# Fitting a minibinder to an aromatic face of a STAS/SEC14 domain

A tryptophan stands where a loop turns into a helix on the target, a STAS/SEC14 domain-containing protein from *Desulfomonile tiedjei*. It belongs to a stretch of aromatic side chains that a 91-residue minibinder covers with two helices. All structures and binding outcomes described here come from computation, not from experiment.

Target sequence: MIEILDRSEGNILAVRAINKLTEEDYENVLIPKLEALIQTHGSARFLFFMDKDFGGWTSGGFWDYAKFGTKHQNDFDKVAAVGGPKWLEQWMKFKSYFVRAQIKTFPVESLEEAWTWIKS

Starting binder sequence: QSKREKLIEIMMELFALYVASGASDDEKESLVELMIEIAEVMKESDEESSSKKKKKVRRKVKDFISEVKSAPDPDEEIIEALEELLELLKQ

Predicted complex (target, then binder):
């Protein structure tokens, strides 16, 4: 499930992930909002906050996440992952080989640092 | 579909299969480390260095396949995807 954070502004979509992220979360919430920001601003920035309430992805949810990133490989300026499982840092490093966006990972306690970075 | 696009797609499919199968965080990390080494070879422009790195990566993929096959109740979809990945890397 996706919670849109009030700090979202301009071309920045900031979200908090709760429980599992599903294909429906991507198709009904994330994709429409990010595509609208890309259409309006020419590019988007995405902050993804994963605290203790985050339960990972379903297989379909992860596949949609990956395909969307590939489809829009040139449409993001910055992507911040805050918290999440240990393997996600390596996954973000892998993705950085194939997308234009600057990608950074932050420990869960560094949400304010991530926010400063995504705005810069 | 280019070879580069096929390689990226297979690696993403492999990771999605790991997620679906309930692979441990250590297993997921091991696969992603392999995927990063493949991505580094795909980016390398120096032909001599690239050839050496390609041989090492193919050997690592072969070893990875052997480990997956030796596990109790091996996942056939994962094995098939890894074997397809290896075949693409031989081209």
């Amino acid at each position: 499930m996706i919670e849109i954070l009030d700090r979202s502004e301009g071309n920045i979509l900031a979200v908090r992930a709760i429980n599992k992220l599903t294909e429906e979360d991507y198709e009904n919430v994330l994709i429409p909002k990010l595509e609208a920001l890309i259409q309006t601003h020419g590019s988007a920035r995405f902050l993804f906050f994963m605290d203790k309430d985050f339960g990972g992805w379903t297989s379909g949810g992860f596949w949609d996440y990956a395909k969307f990133g590939t489809k829009h490989q040139n449409d993001f300026d910055k992507v911040a992952a805050v918290g999440g499982p240990k393997w996600l840092e390596q996954w973000m490093k892998f993705k950085s080989y194939f997308v234009r966006a600057q990608i950074k990972t932050f420990p869960v306690e560094s949400l304010e640092e991530a926010w400063t970075w995504i705005k810069s | 579909q280019s070879k580069r696009e096929k390689l990226i797609e297979i690696m993403m499919e492999l990771f999605a299969l790991y997620v679906a199968s309930g692979a441990s965080d250590d297993e997921k990390e091991s696969l992603v480390e392999l995927m990063i080494e493949i991505a580094e070879v795909m980016k390398e422009s120096d032909e001599e260095s690239s050839s050496k790195k390609k041989k090492k990566v193919r050997r690592k993929v072969k070893d990875f396949i052997s480990e997956v096959k030796s596990a109790p109740d091996p996942d056939e979809e994962i094995i098939e995807a890894l074997e397809e990945l290896l075949e693409l890397l031989k081209q």

That tryptophan is the target's Trp87, and its helix continues through Trp91, Phe94, Tyr97 and Phe98. Binder helix 2 runs along this row, while helix 1 also reaches the target's Phe62 and Trp63. Each candidate adds mutations to the best design so far and is compared with it. Mutations are always in the binder, and every residue named here with a number above 50 is the target's.

## The two ends of the aromatic row

The first candidate carries Phe15→Val and Val19→Met in helix 1, and predicted affinity rises. Val15 keeps the phenylalanine's contacts with the target's Phe62 and Trp91 but gives up Trp87. Where Val19 only grazed the target, Met19 lies against Trp57, Ser59, Phe62 and Trp87. Binder Ala16 also gains a backbone hydrogen bond to Ser59, and Glu33 a hydrogen bond to Gln90. The smaller residue may make room for a flexible one that fits among the rings. Both mutations are carried forward.

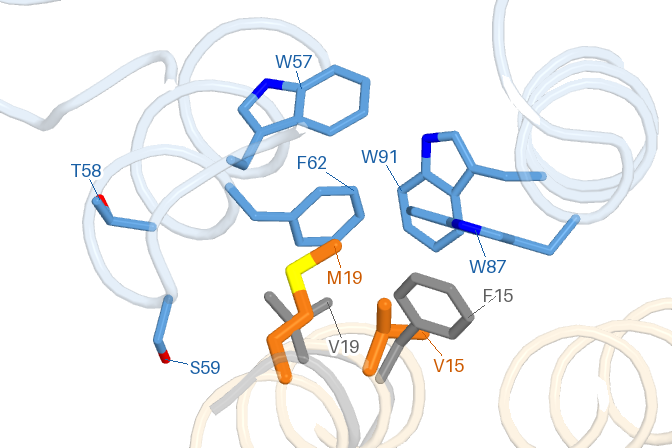
Phe15→Val and Val19→Met near the target's Trp57, Phe62, Trp87 and Trp91, with old side chains gray, new ones orange and target residues blue. In every panel, a dashed line is a polar contact in that particular model; only those that persist from model to model count as bonds in the text.

With Arg4→Tyr in helix 1 and Lys43→Arg in helix 2, the design ranks lower. Arg43 stays against the target's Tyr97 and adds a hydrogen bond to its backbone, while Tyr4 loses the arginine's faint touch on Tyr97 and Phe98. These small changes do not explain the drop.

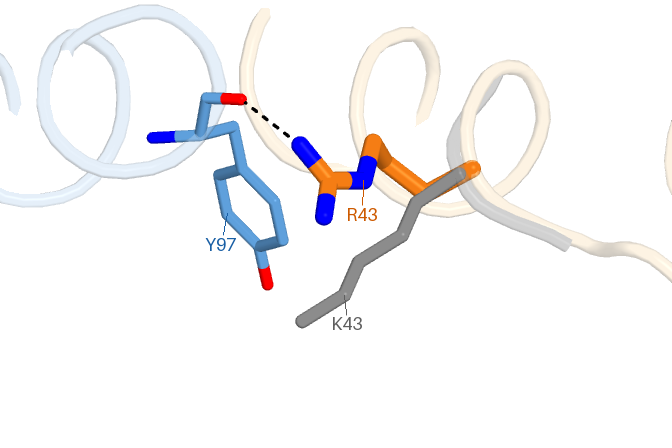
Lys43→Arg beside the target's Tyr97.

Met11→Phe, Asp25→Ser and Glu40→Leu together make predicted affinity fall sharply. Phe11 meets the target's Phe94 as methionine did, but Ser25 hardly reaches Trp87, and Leu40 cannot form the glutamate's hydrogen bond to Tyr97. The Ala16–Ser59 bond and the Met42–Phe98 contact also go. Loosening both ends of the interface at once may be the cost.

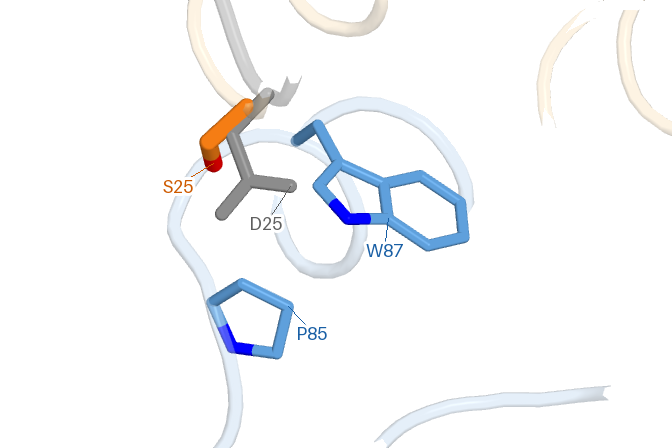
Asp25→Ser near the target's Pro85 and Trp87.

The candidate with Ala16→Asp and Glu29→His ranks far lower. Asp16 trades the backbone bond to Ser59 for contact with the target's Trp63, which binder Met12 and Glu13 both leave, and Met19 loses Trp57. In helix 2, His29 keeps only Gln90 of the glutamate's partners, dropping Lys86 and Trp87. A carboxylate beside Trp63 may push helix 1 out of position.

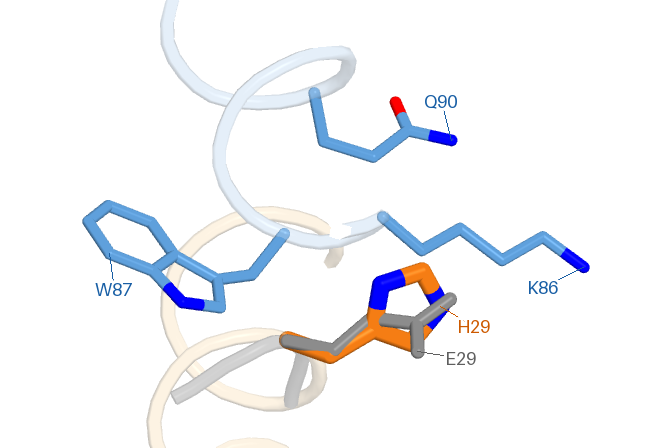
Glu29→His with the target's Lys86, Trp87 and Gln90.

Predicted affinity falls steeply with Ala16→Ser, Lys28→Arg and Ala39→Glu. The complex cannot be modelled reliably, so there are no new contacts to read. Ala39 had nestled among the target's Phe94, Tyr97 and Phe98, and burying a charge there is a plausible, though unproven, cause.

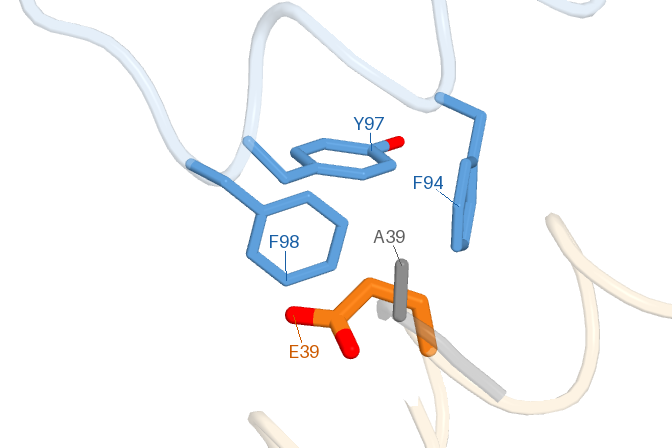
Ala39→Glu and the target's Phe94, Tyr97 and Phe98.

## Along the Gln90 and Phe94 helix

Glu13→Asp with Glu33→Phe leaves the ranking about level, and neither is kept. Asp13 still touches the target's Trp63, and Phe33 rests against Gln90 without the glutamate's hydrogen bond. That bond appears to be worth little.

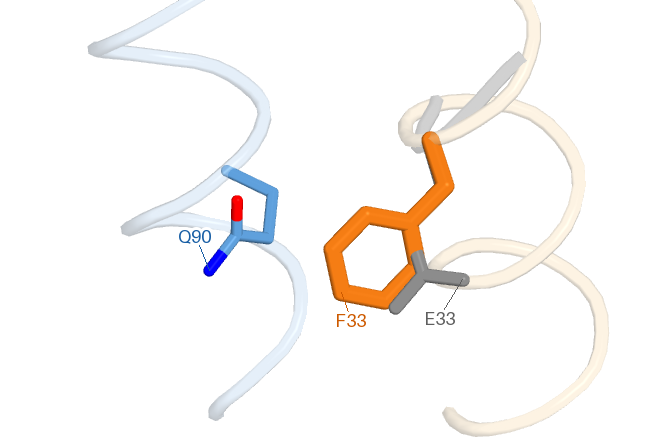
Glu33→Phe next to the target's Gln90.

Next come Ala39→Leu and Met42→Tyr in helix 2, and the design ranks much lower. Leu39 touches the same target rings as alanine, but Tyr42 loses the methionine's hold on Phe98, and Ala16 shifts from Ser59 to Trp63. Extra bulk at position 39 may prop the helix away, which would also fit the glutamate result.

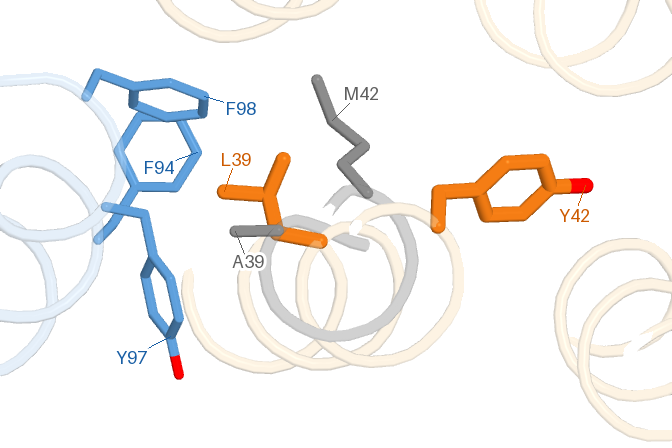
Ala39→Leu and Met42→Tyr by the target's Phe94, Tyr97 and Phe98.

Introducing Met19→Trp and Met35→Trp brings a large fall in predicted affinity. Despite their size, both tryptophans reach less of the target: Trp19 loses Trp57 and Ser59, and Trp35 keeps Phe94 but not Trp91. Rigid rings probably cannot follow the surface as the methionines do.

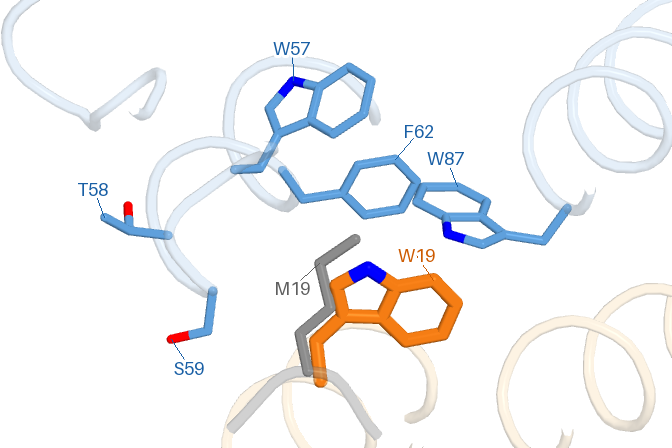
Met19→Trp among the target's Trp57, Ser59, Phe62 and Trp87.

Predicted affinity holds steady with Val15→Thr and Glu29→Phe, which are not retained. Threonine, shaped much like valine, still meets the target's Phe62 and Trp91, and Phe29 keeps Lys86, Trp87 and Gln90. The Ala16–Ser59 bond disappears without evident cost, so its loss alone is unlikely to explain the earlier drops.

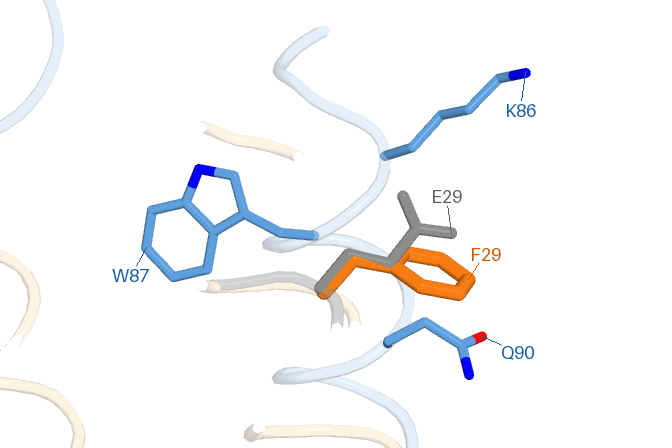
Glu29→Phe against the target's Lys86, Trp87 and Gln90.

Lys28→Val and Met35→Leu, both in helix 2, also rank about the same and are set aside. Val28 takes over the lysine's contact with the target's Trp87, to which binder Asp25 gains a hydrogen bond. Leu35 touches Phe94 alone, suggesting that position 35 need not reach Trp91.

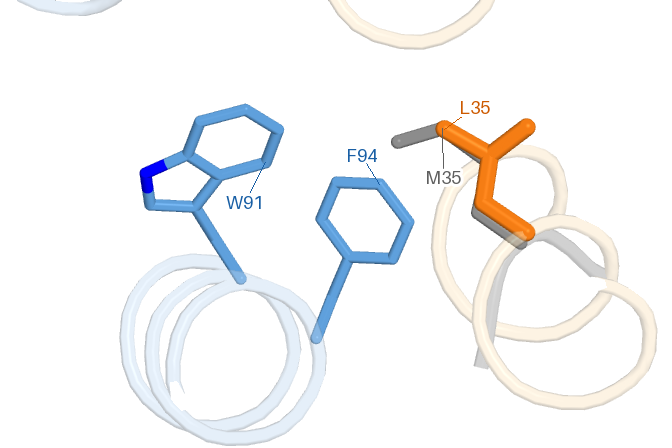
Met35→Leu near the target's Trp91 and Phe94.

## Around Lys86 and Trp87

Combining Asp25→Ile, Glu29→His and Glu33→Leu sends the design far down the ranking. Ile25 only skims the target's Trp87, His29 loses Lys86, and Leu33 touches Gln90 without bonding to it. Three acids vanish from the stretch of helix 2 nearest the positive Lys86, which may matter. Serine at position 25 loosened the Trp87 contact too.

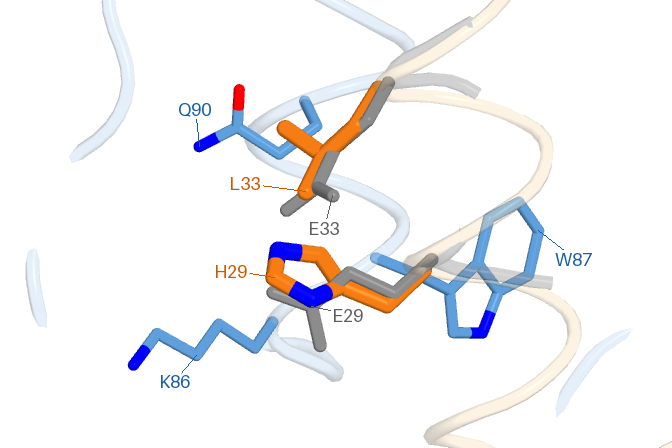
Glu29→His and Glu33→Leu with the target's Lys86, Trp87 and Gln90.

For Glu13→Arg with Glu29→Leu, predicted affinity rises. Arg13 stays against the target's Trp63, Leu29 keeps Lys86, Trp87 and Gln90, and binder Glu33 lets go of Gln90. With no new partners, the contacts do not explain the gain. Arginine may suit the electron-rich tryptophan ring better than an acid, and leucine is easier to bury than glutamate. This becomes the best design so far.

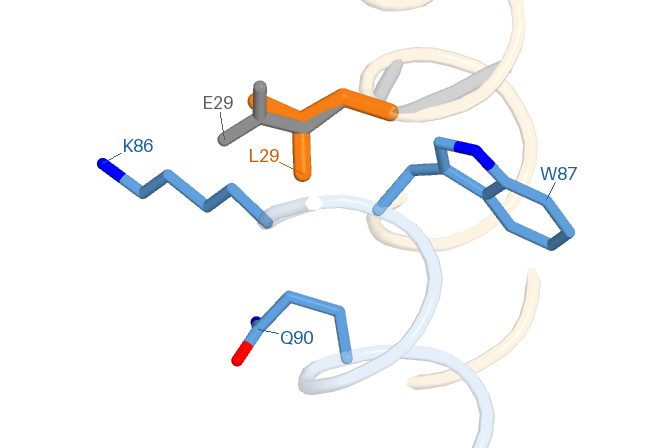
Glu29→Leu beside the target's Lys86, Trp87 and Gln90.

The ranking hardly moves with Lys28→Ile and Glu40→Lys, so this candidate is not adopted. Ile28 lies against the target's Trp87 as lysine did. Lys40 still touches Tyr97 but forms no hydrogen bond, so that bond seems dispensable, unless the isoleucine offsets its loss.

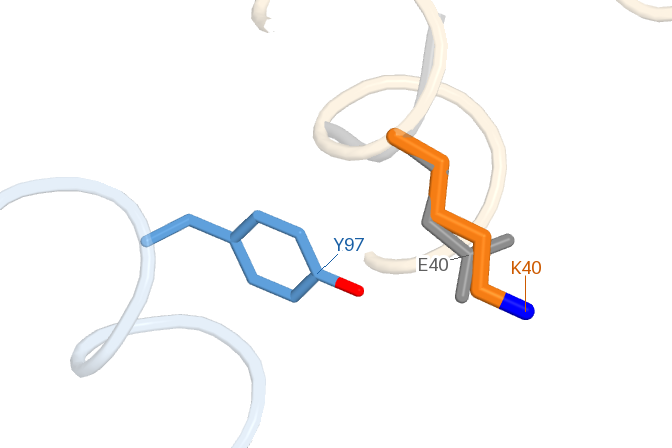
Glu40→Lys next to the target's Tyr97.

A candidate bearing Glu9→Asp, Met19→Phe and Leu29→His ranks far lower. Asp9 loses a marginal contact with the target's Trp63, while Phe19 and His29 keep all their predecessors' partners, so the contacts say little about why. Histidine at 29 and a ring at 19 have each appeared in steep drops before, always alongside other mutations.

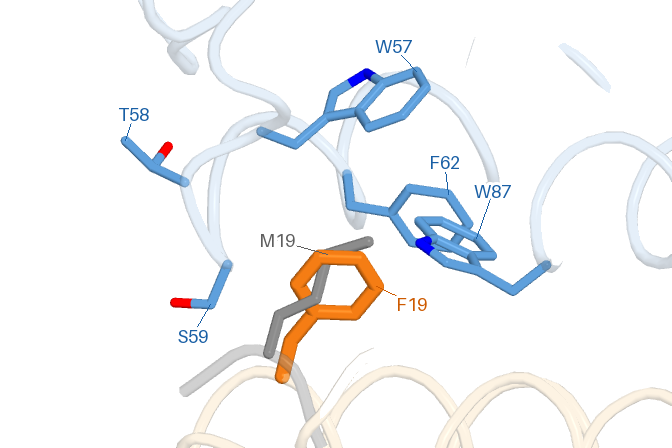
Met19→Phe among the target's Trp57, Ser59, Phe62 and Trp87.

## Between the target's helices and out to the edges

Met12→Gln, Lys28→Ile and Met35→Asn raise predicted affinity. In helix 1, Gln12 leaves the target's Trp63, keeps Ala66 and Trp91, adds Phe94, and forms hydrogen bonds to Thr70 and Lys95. Ile28 remains against Trp87, Asn35 touches only Phe94, and binder Asp25 gains contact with Lys86 and a hydrogen bond to Trp87. Glutamine is a likely contributor, since its amide can satisfy polar groups that methionine cannot, but it is not tested alone. All three mutations are carried forward.

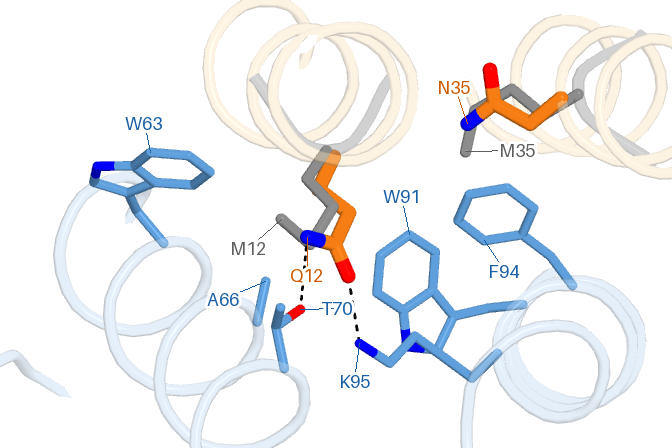
Met12→Gln and Met35→Asn with the target's Trp63, Ala66, Thr70, Trp91, Phe94 and Lys95.

After Met19→Pro and Leu29→Tyr, the design ranks lower. Tyr29 adds the target's Lys86 to the leucine's contacts, but Pro19 loses all of the methionine's, and binder Asp25 loses its Trp87 bond. Proline is short and disrupts helices, making it the likelier cause, especially as the similar Phe29 was tolerated.

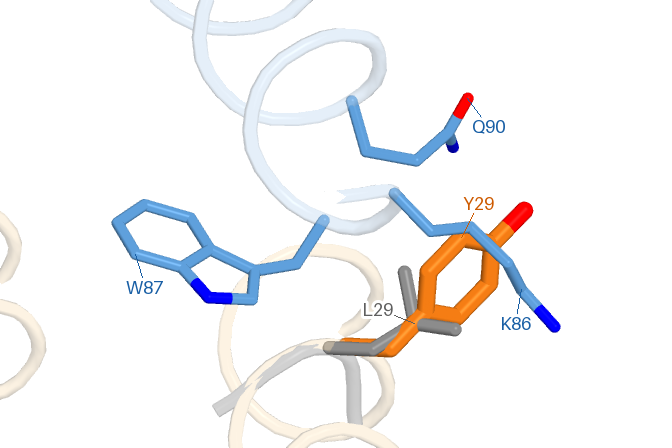
Leu29→Tyr by the target's Lys86, Trp87 and Gln90.

Predicted affinity falls with Glu33→Met and Ile36→Met in helix 2. Met33 makes firmer contact with the target's Gln90, while Met36 keeps Lys93 and Phe94 but moves from Gln90 to Tyr97. The compact, branched isoleucine may fill this spot better.

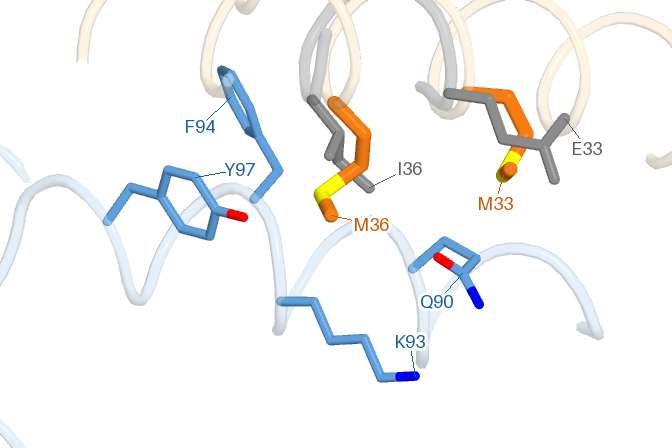
Glu33→Met and Ile36→Met along the target's Gln90, Lys93, Phe94 and Tyr97.

Arg4→Phe paired with Asp26→Gly ranks lower. Phe4 settles against the target's Phe98, which arginine only brushed. Gly26, however, gives up a salt bridge with Lys86, and neighbouring Asp25 loses both Lys86 and its Trp87 bond. The lost charge pairing and glycine's flexibility probably outweigh the new ring contact.

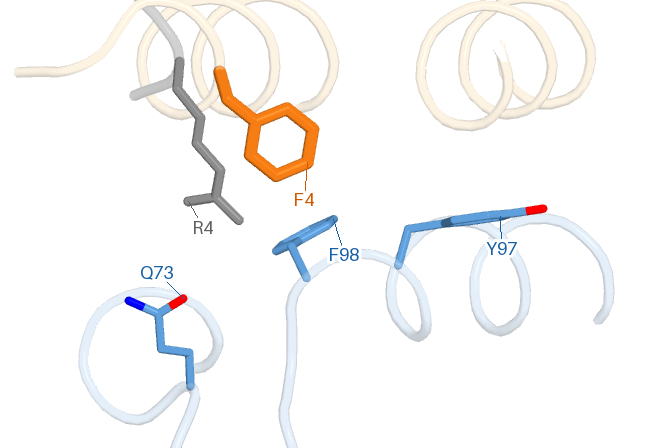
Arg4→Phe near the target's Gln73, Tyr97 and Phe98.

With Arg13→Val, Asn35→Phe and Ile36→Gln, predicted affinity drops a long way. Val13 still touches the target's Trp63, Phe35 reaches Trp91 as well as Phe94, and Gln36 exchanges nonpolar contact with Phe94 for hydrogen bonds to its backbone and to Tyr97. Binder Gln12 loses Phe94, perhaps crowded out by the new ring. Added contacts evidently need not mean a better fit.

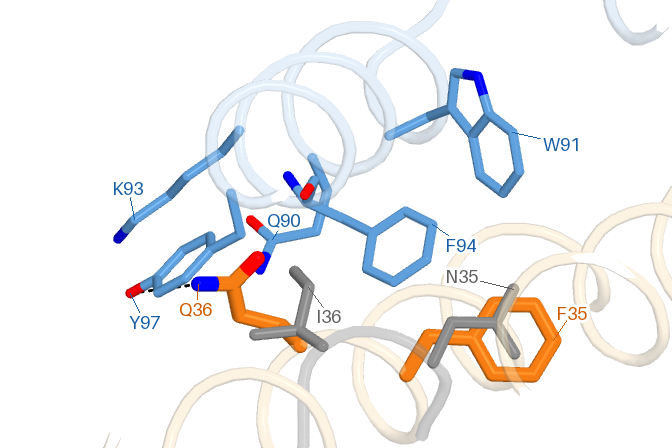
Asn35→Phe and Ile36→Gln with the target's Gln90, Trp91, Lys93, Phe94 and Tyr97.

## What the site asks of a binder

The best design overall carries Met12→Gln, Glu13→Arg, Phe15→Val, Val19→Met, Lys28→Ile, Glu29→Leu and Met35→Asn. It ranks far above the start, and its interface is predicted with confidence.

Final binder sequence: QSKREKLIEIMQRLVALYMASGASDDEILSLVELNIEIAEVMKESDEESSSKKKKKVRRKVKDFISEVKSAPDPDEEIIEALEELLELLKQ

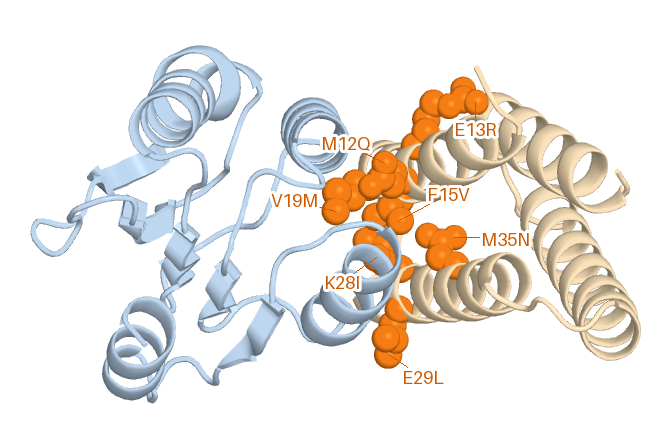
The final complex, with the target pale blue, the binder pale orange and side chains that differ from the start as orange spheres.

Because the mutations come in groups, preferences at single positions are inferences. On binder helix 1, the predictions favor a small branched residue at 15 and a flexible methionine at 19, fitted among the target's Trp57, Phe62, Trp87 and Trp91. They also favor glutamine at 12, bonding to Thr70 and Lys95, and arginine at 13 beside Trp63.

On helix 2, they favor aspartates at 25 and 26 near the target's Lys86 and Trp87, and leucine at 29, with position 28 more permissive. Val32, Ile36 and a small Ala39 follow the target helix, while Ile8 and Met11 from helix 1 join Met42 in covering Phe94 and Phe98.

The predictions disfavor rings at 19 and 35, proline at 19, histidine at 29, and anything larger than alanine at 16 or 39. This aromatic face appears to want modest side chains that fit between its rings, with polar partners placed at its edges.